The target was a CdiI immunity protein domain-containing protein from Streptomycetaceae, or possibly one domain of it. Its site was largely helical, with aromatic and aliphatic side chains beside a stretch rich in aspartate.

Target sequence: MTPAYSSLTRALADALVDVAWFIDGADDEQMDPDDAVKALEGIGATLGRLSHDQRSELLGVLGAMAEAEGDAVRREFLSAFPGTSDFSMSDRLSREVQRQT

The binder was a 124-residue nanobody, starting from this sequence: QLQLVESGGGLVQAGGSLRLSCTASGRPSIMGWFRQGPGKEREFVASIWRIVIATYYADSVKGRFTISRDNAKNTLYLQMNSLKSEDTAVYYCAKAKVVYNYSSGIYEVVGDVWGKGTRVTVSS

Folding the sequences together gives this model.
């Protein structure tokens, strides 16, 4: 038997990240890319409605998950996942590209 | 079929900078840069995911290279700073995927569909 999670929130966050990992990483043969975008944008929209306190709690849980993750590729995914709750893909990329010289 | 066209390669002195671009005919979920130096096998450089904007870098380029993508333009970028002679290679844009290596117990980013490549030469 696997040990129980430390909290319901940790268990749900783990499950949610596993689903997002599969959807975002799916090959075109596994999932239509437009369907993958729609599904992940839906998750981001839902998480965008969290209160400040709820978001802070989730960020803490995701941070602990990332810190405990031994796989470098998956750890980077966990670290980037919180950005989906402020989901505007163009805004995040635009800010990085727009730095003055 | 997915088409990938790299540009931006050239000759640059050590310590210099260069920005590579790759236009894609679609929006693959994971894109990456790979490179092949003279007499060497193709190696991973950096990857970026489309939606969860996760990035991952080879240790040899961390802190010097930055991968980014503009999904509205279907364009992948590699900003290369503090270039070294060992960065000399043909750089390939790729649609990538994540595979689990049961022998090592780790996830690896591997190329699936490749561009033609763009040559970067770093002179001392």
């Amino acid at each position: 038997m696997t040990p129980a999670y430390s909290s319901l929130t940790r268990a749900l966050a783990d499950a949610l990240v596993d689903v997002a990992w599969f959807i975002d990483g799916a090959d075109d043969e596994q999932m239509d890319p437009d369907d993958a975008v729609k599904a992940l944008e839906g998750i981001g929209a839902t998480l965008g409605r969290l209160s400040h306190d709820q978001r802070s709690e989730l960020l803490g849980v995701l941070g602990a998950m990332a810190e405990a993750e031994g796989d470098a590729v998956r750890r980077e995914f966990l670290s980037a996942f919180p950005g989906t709750s402020d989901f505007s893909m163009s805004d995040r990329l635009s800010r990085e590209v727009q730095r003055q010289t | 079929q997915l088409q990938l066209v790299e540009s931006g390669g050239g000759l640059v002195q050590a310590g210099g900078s260069l920005r590579l671009s790759c236009t894609a005919s679609g929006r693959p979920s994971i894109m990456g840069w790979f490179r092949q130096g003279p007499g060497k096998e193709r190696e991973f450089v950096a990857s970026i995911w489309r939606i969860v904007i996760a990035t991952y870098y080879a240790d040899s380029v961390k802190g010097r290279f930055t991968i980014s993508r503009d999904n509205a333009k279907n364009t992948l970028y590699l900003q290369m700073n503090s270039l070294k002679s060992e960065d000399t290679a043909v750089y390939y844009c790729a649609k990538a995927k994540v595979v689990y290596n049961y022998s090592s117990g780790i996830y690896e980013v591997v190329g699936d569909v490749w561009g033609k490549g763009t040559r970067v030469t770093v002179s001392s």

Residues are numbered sequentially along each chain, rather than by an antibody scheme. All structures and binding outcomes were computed, not measured. In the starting model, the binder's second hypervariable loop (CDR2) lay against target Asp24, Val37, Leu40 and Phe77, while CDR3 reached Trp21, Asp27 and Val73. Each variant was made from, and compared with, the best design so far, called the working design.

## Variant V52L

V52L underperformed the starting design in silico. Binder Val52 had rested against target Phe77, Ala80 and Phe81, with its backbone hydrogen-bonded to Asp24. The leucine variant could not be placed reliably, suggesting that a compact, beta-branched side chain suited this aromatic patch better.

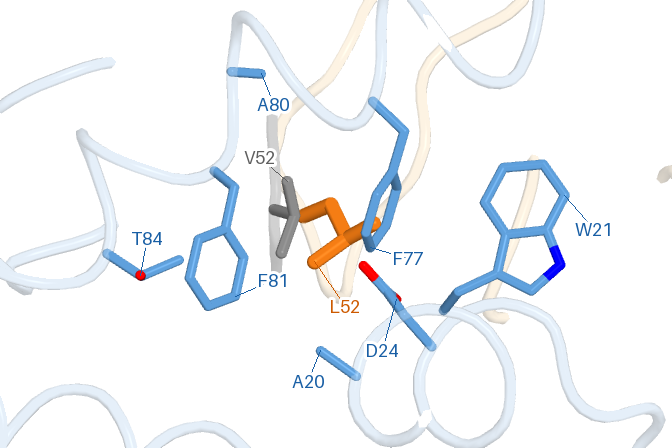
V52L is overlaid on the earlier pose, with the old side chain gray, the new one orange and target residues, including Asp24, Phe77 and Phe81, blue. Each close-up shows one of several predicted models, with close polar atoms joined by dashes; a bond that most other predictions lack is treated as absent in the text.

## Variant R50V

R50V came out behind in the prediction. Binder Arg50 had leaned on target Val37, and the variant yielded no dependable complex. Although hydrophobic, valine may have lacked the reach of arginine's long side chain.

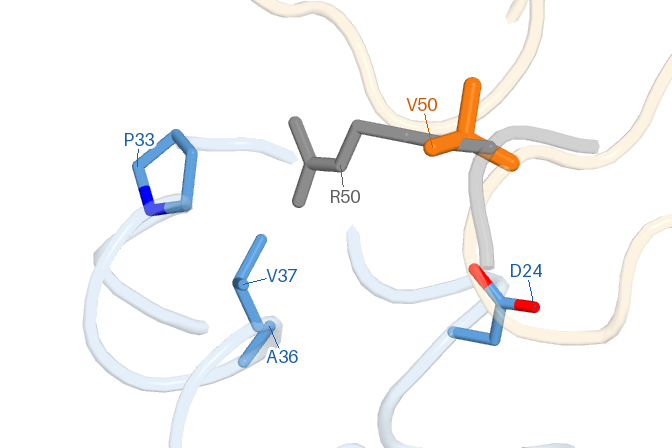
R50V is overlaid on the earlier pose near target Pro33 and Val37.

## Variant V109Y

V109Y was predicted to strengthen binding greatly and was carried forward in the working design. Binder Tyr109 contacted target Val73, as valine had, perhaps covering it more fully with its ring. However, the binder also shifted and its Arg50 lost its packing against target Val37, so the gain may not have been purely local.

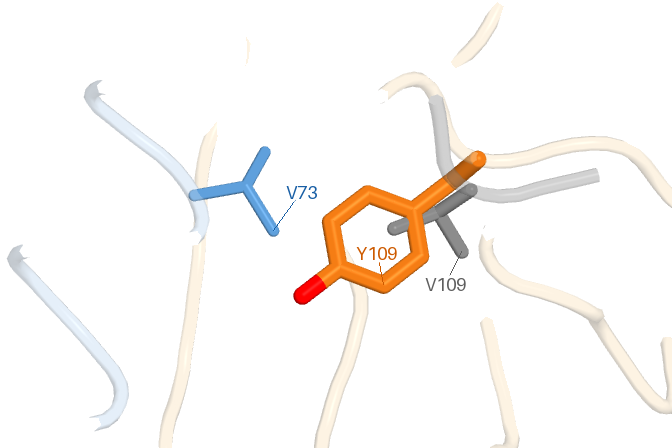
V109Y is shown beside target Val73.

## Variant A54M

A54M fell far behind the new working design in the prediction. Binder Ala54 had sat against target Phe77, whereas methionine left the binding geometry uncertain. There was probably room for little more than a methyl group beside that ring.

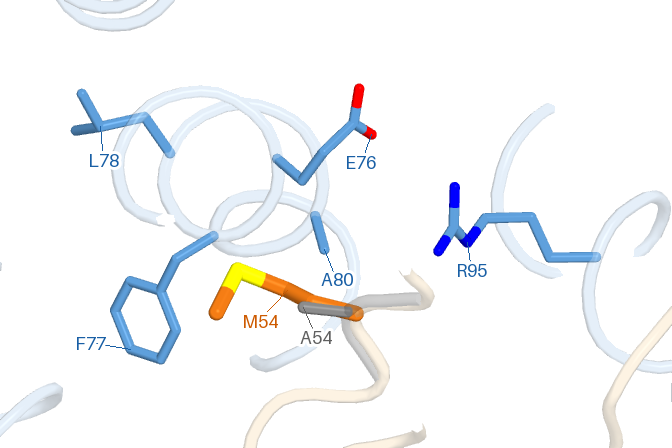
A54M is superimposed on the earlier pose near target Glu76, Phe77 and Ala80.

## Variant S29L

S29L underperformed markedly in silico. Binder Ser29, in CDR1, had only grazed target Asp24, Gly25 and Ala26, and no trustworthy arrangement emerged with leucine. A larger, nonpolar group may have been hard to accommodate at this polar edge.

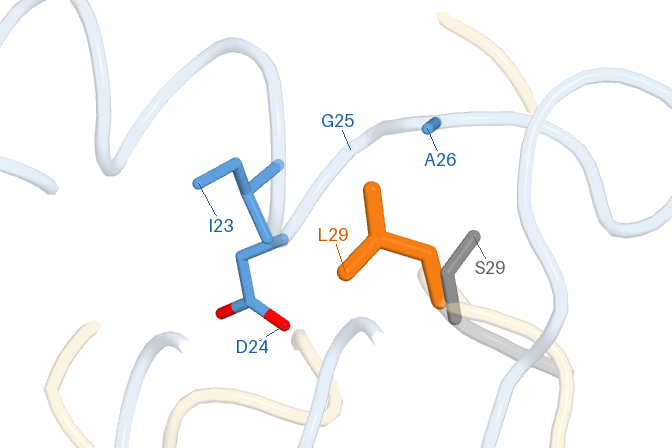
S29L is laid onto the earlier pose beside target Asp24, Gly25 and Ala26.

## Variant K95V

K95V was predicted to weaken binding substantially. Binder Lys95 had formed a salt bridge with target Asp27, which a short, uncharged valine cannot do. The variant's placement was unresolved, but losing that charge pair was a plausible cause of the decline.

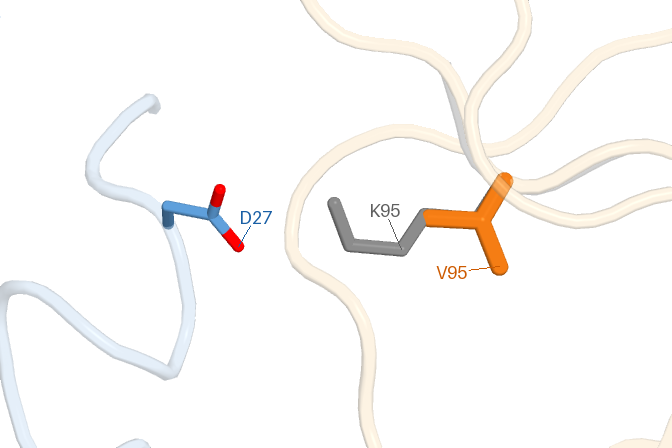
K95V appears on the earlier pose with target Asp27.

## Variant R50N

With R50N, the design came out far behind in the prediction. Binder Arg50 had made only glancing contact with target Asp24, Asp28, Pro33, Ala36 and Val37, and the variant gave no reliable model. Asparagine, like valine, removed both length and positive charge, either of which might matter near these aspartates.

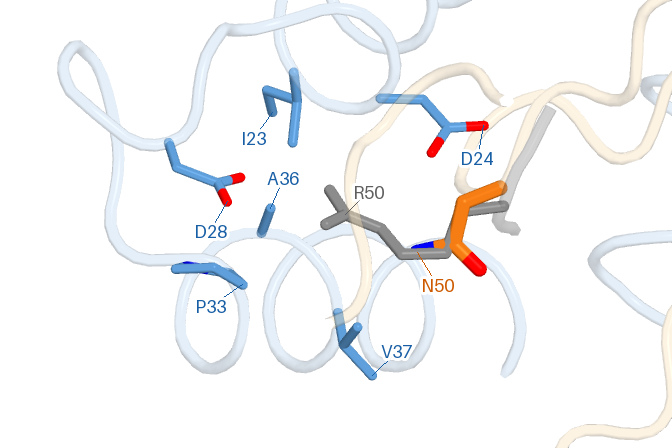
R50N is overlaid on the earlier pose among target Asp24, Asp28, Pro33 and Val37.

## Variant Y109D

Y109D underperformed by a wide margin in silico. Binder Tyr109 had covered target Val73, while the aspartate variant could not be positioned with confidence. A small, charged group was presumably a poor partner for a hydrophobic residue on an already acidic target.

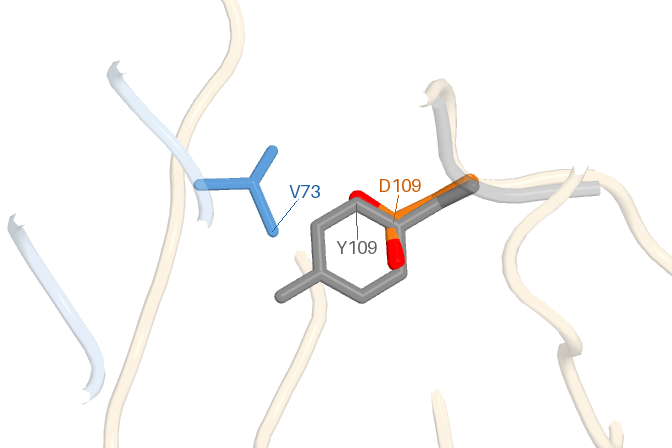
Y109D is set on the earlier pose next to target Val73.

## Variant I51M

I51M was predicted to weaken binding sharply. Like Ile51, binder Met51 packed against target Asp24, Val37 and Leu40 and made a backbone hydrogen bond to Asp24. These unchanged contacts did not explain the result, although a shift in the pose hinted that flexible methionine seated the loop differently.

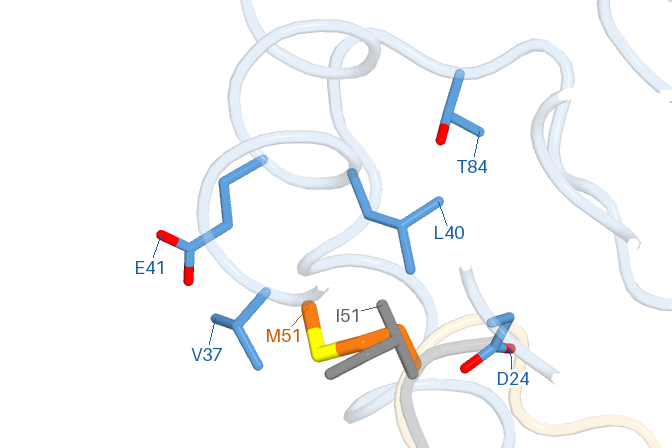
I51M is shown with target Asp24, Val37 and Leu40.

## Variant S29F

In the prediction, S29F finished far behind the working design. Binder Ser29 had brushed target residues Asp24 to Ala26, and phenylalanine left the complex poorly defined. Together with leucine, it suggested that bulky hydrophobic groups were unwelcome here, however light the original contact.

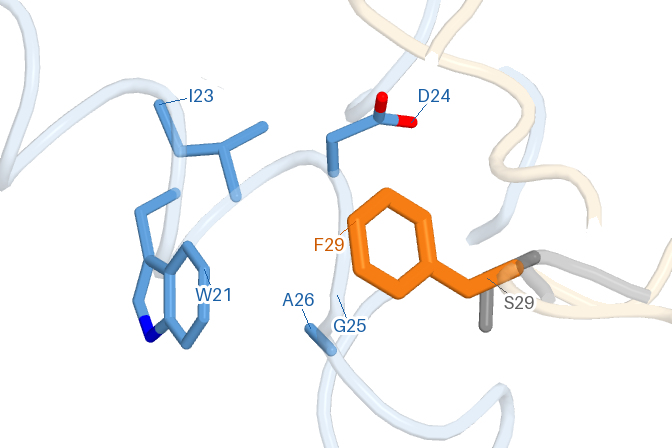
S29F is superimposed on the earlier pose near target Trp21, Asp24 and Gly25.

## Variant Y107F

Y107F underperformed heavily in silico. Binder Tyr107 had nestled among target Trp21, Asp71, Val73 and Arg74, with a backbone hydrogen bond to Asp71, but the variant had no clear binding mode. Only the hydroxyl was removed, and a backbone bond does not require it, so the contacts left the loss unexplained.

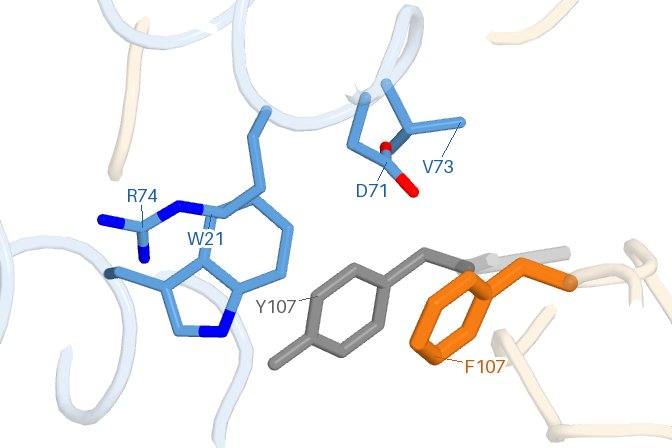
Y107F is laid onto the earlier pose among target Trp21, Asp71, Val73 and Arg74.

## Variant V52W

V52W was predicted to weaken binding. Binder Trp52 kept valine's contacts with target Phe77 and Phe81 and added Ala20, Leu40, Ile43 and Pro82, but lost Ala80 and the backbone hydrogen bond to Asp24. Binder Tyr56 also stopped packing against target Val73. The wider hydrophobic reach apparently did not repay these losses.

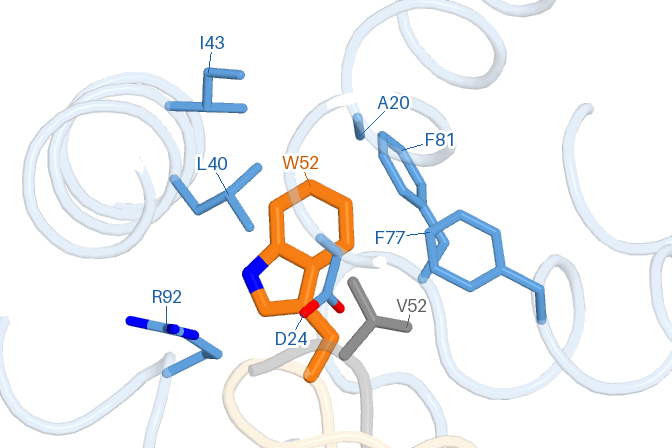
V52W is shown among target Ala20, Leu40, Ile43, Phe77 and Phe81.

## Variant I51N

The prediction put I51N far behind. Binder Ile51 had lain against target Asp24, Val37 and Leu40, with its backbone bonded to Asp24, and no convincing fit was found for asparagine. A polar amide probably matched the two aliphatic residues poorly, though the methionine result implied that shape mattered as well.

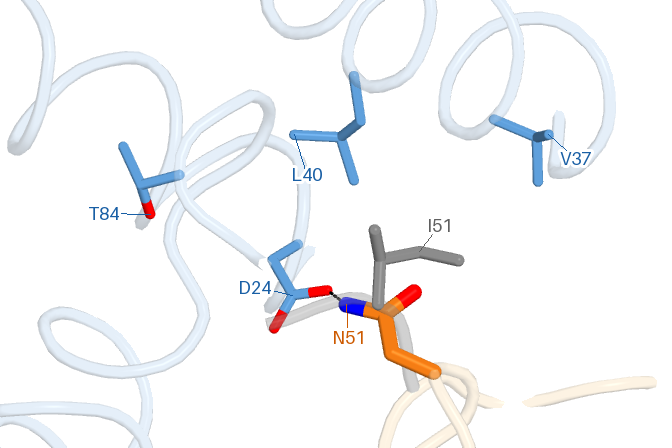
I51N appears beside target Asp24, Val37, Leu40 and Thr84.

## Variant K97N

K97N greatly underperformed the working design in silico. Binder Lys97 had been salt-bridged to target Asp27, and the neutral variant's orientation was uncertain. As with K95V, the result suggested that this aspartate favored positive charge opposite it, with neither lysine making up for the other.

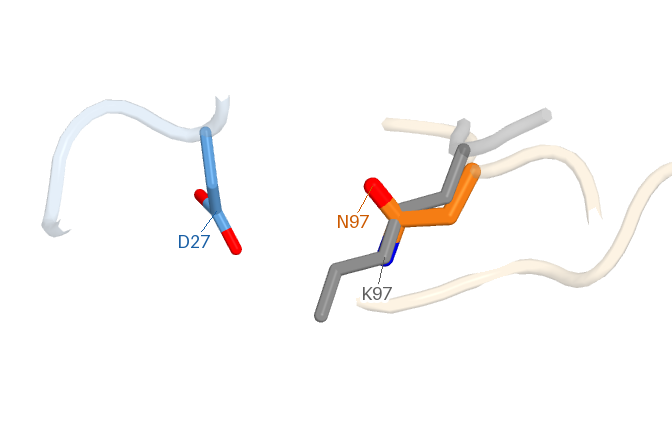
K97N is overlaid on the earlier pose with target Asp27.

## Variant Y109H

Y109H was predicted to weaken binding severely. Binder Tyr109 had rested on target Val73, but histidine's contacts could not be assigned reliably. Histidine is smaller and more polar, so, taken with valine and aspartate, it pointed to a need for a broad, mostly nonpolar face.

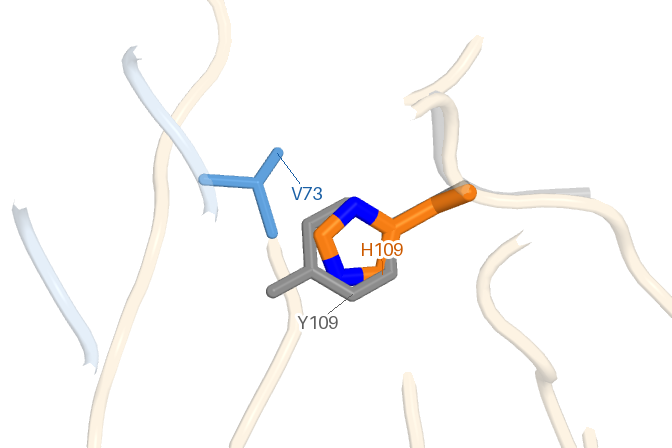
Y109H is shown next to target Val73.

## Variant I53G

I53G outperformed the working design in silico and was retained. Binder Ile53 had scarcely reached target Ala80, and Gly53 only skimmed Asp24 and Ala80. New packing appeared elsewhere, between binder Ser29 and target Gly25 and between binder Ile51 and target Ala36. Glycine's backbone freedom may have let the binder settle more closely.

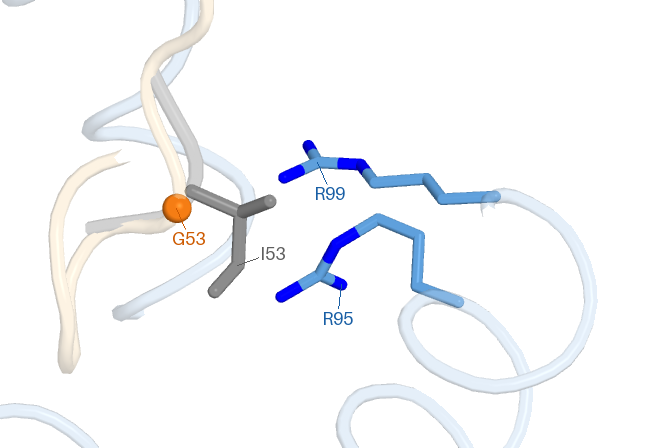
I53G is shown with target Arg95 and Arg99.

## The resulting interface

The best design overall carried I53G/V109Y and came out far ahead of the start in the prediction, with moderate confidence in its modelled interface.

Final sequence: QLQLVESGGGLVQAGGSLRLSCTASGRPSIMGWFRQGPGKEREFVASIWRIVGATYYADSVKGRFTISRDNAKNTLYLQMNSLKSEDTAVYYCAKAKVVYNYSSGIYEYVGDVWGKGTRVTVSS

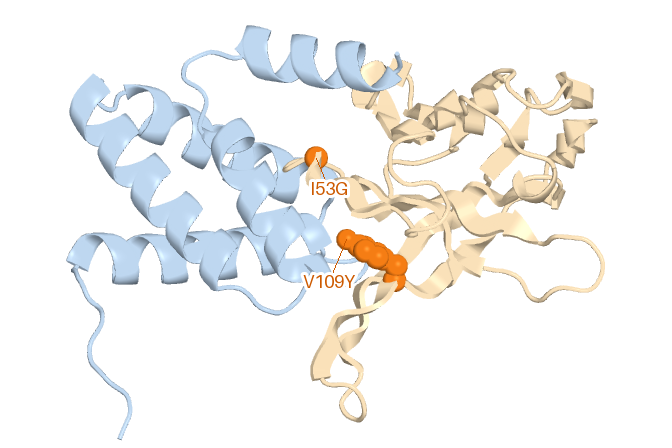
The whole final complex is shown with the target pale blue, the binder pale orange and the side chains that differ from the start as orange spheres.

Against the hydrophobic helices, the predictions favored closely fitted binder side chains: branched Ile51 on target Val37 and Leu40, compact Val52 on Phe77 and Phe81, and small Ala54 on Phe77. The backbones of Ile51 and Val52 both bonded to target Asp24, and glycine was preferred to isoleucine at neighboring position 53. In CDR3, tyrosine was favored at 107, by target Trp21, and at 109, on target Val73. Binder Trp49, Tyr56 and Val98 also packed at the interface, and binder Arg27 paired with target Asp34, but these were never varied.

Along the acidic edge, the predictions favored lysines at binder positions 95 and 97 facing target Asp27, a long, basic arginine at 50 and a small serine at 29. They disfavored removing those positive charges, adding bulk at 29, 52 or 54, placing a flexible or polar side chain at 51, and exchanging either CDR3 tyrosine tested for a smaller residue, even an aromatic one.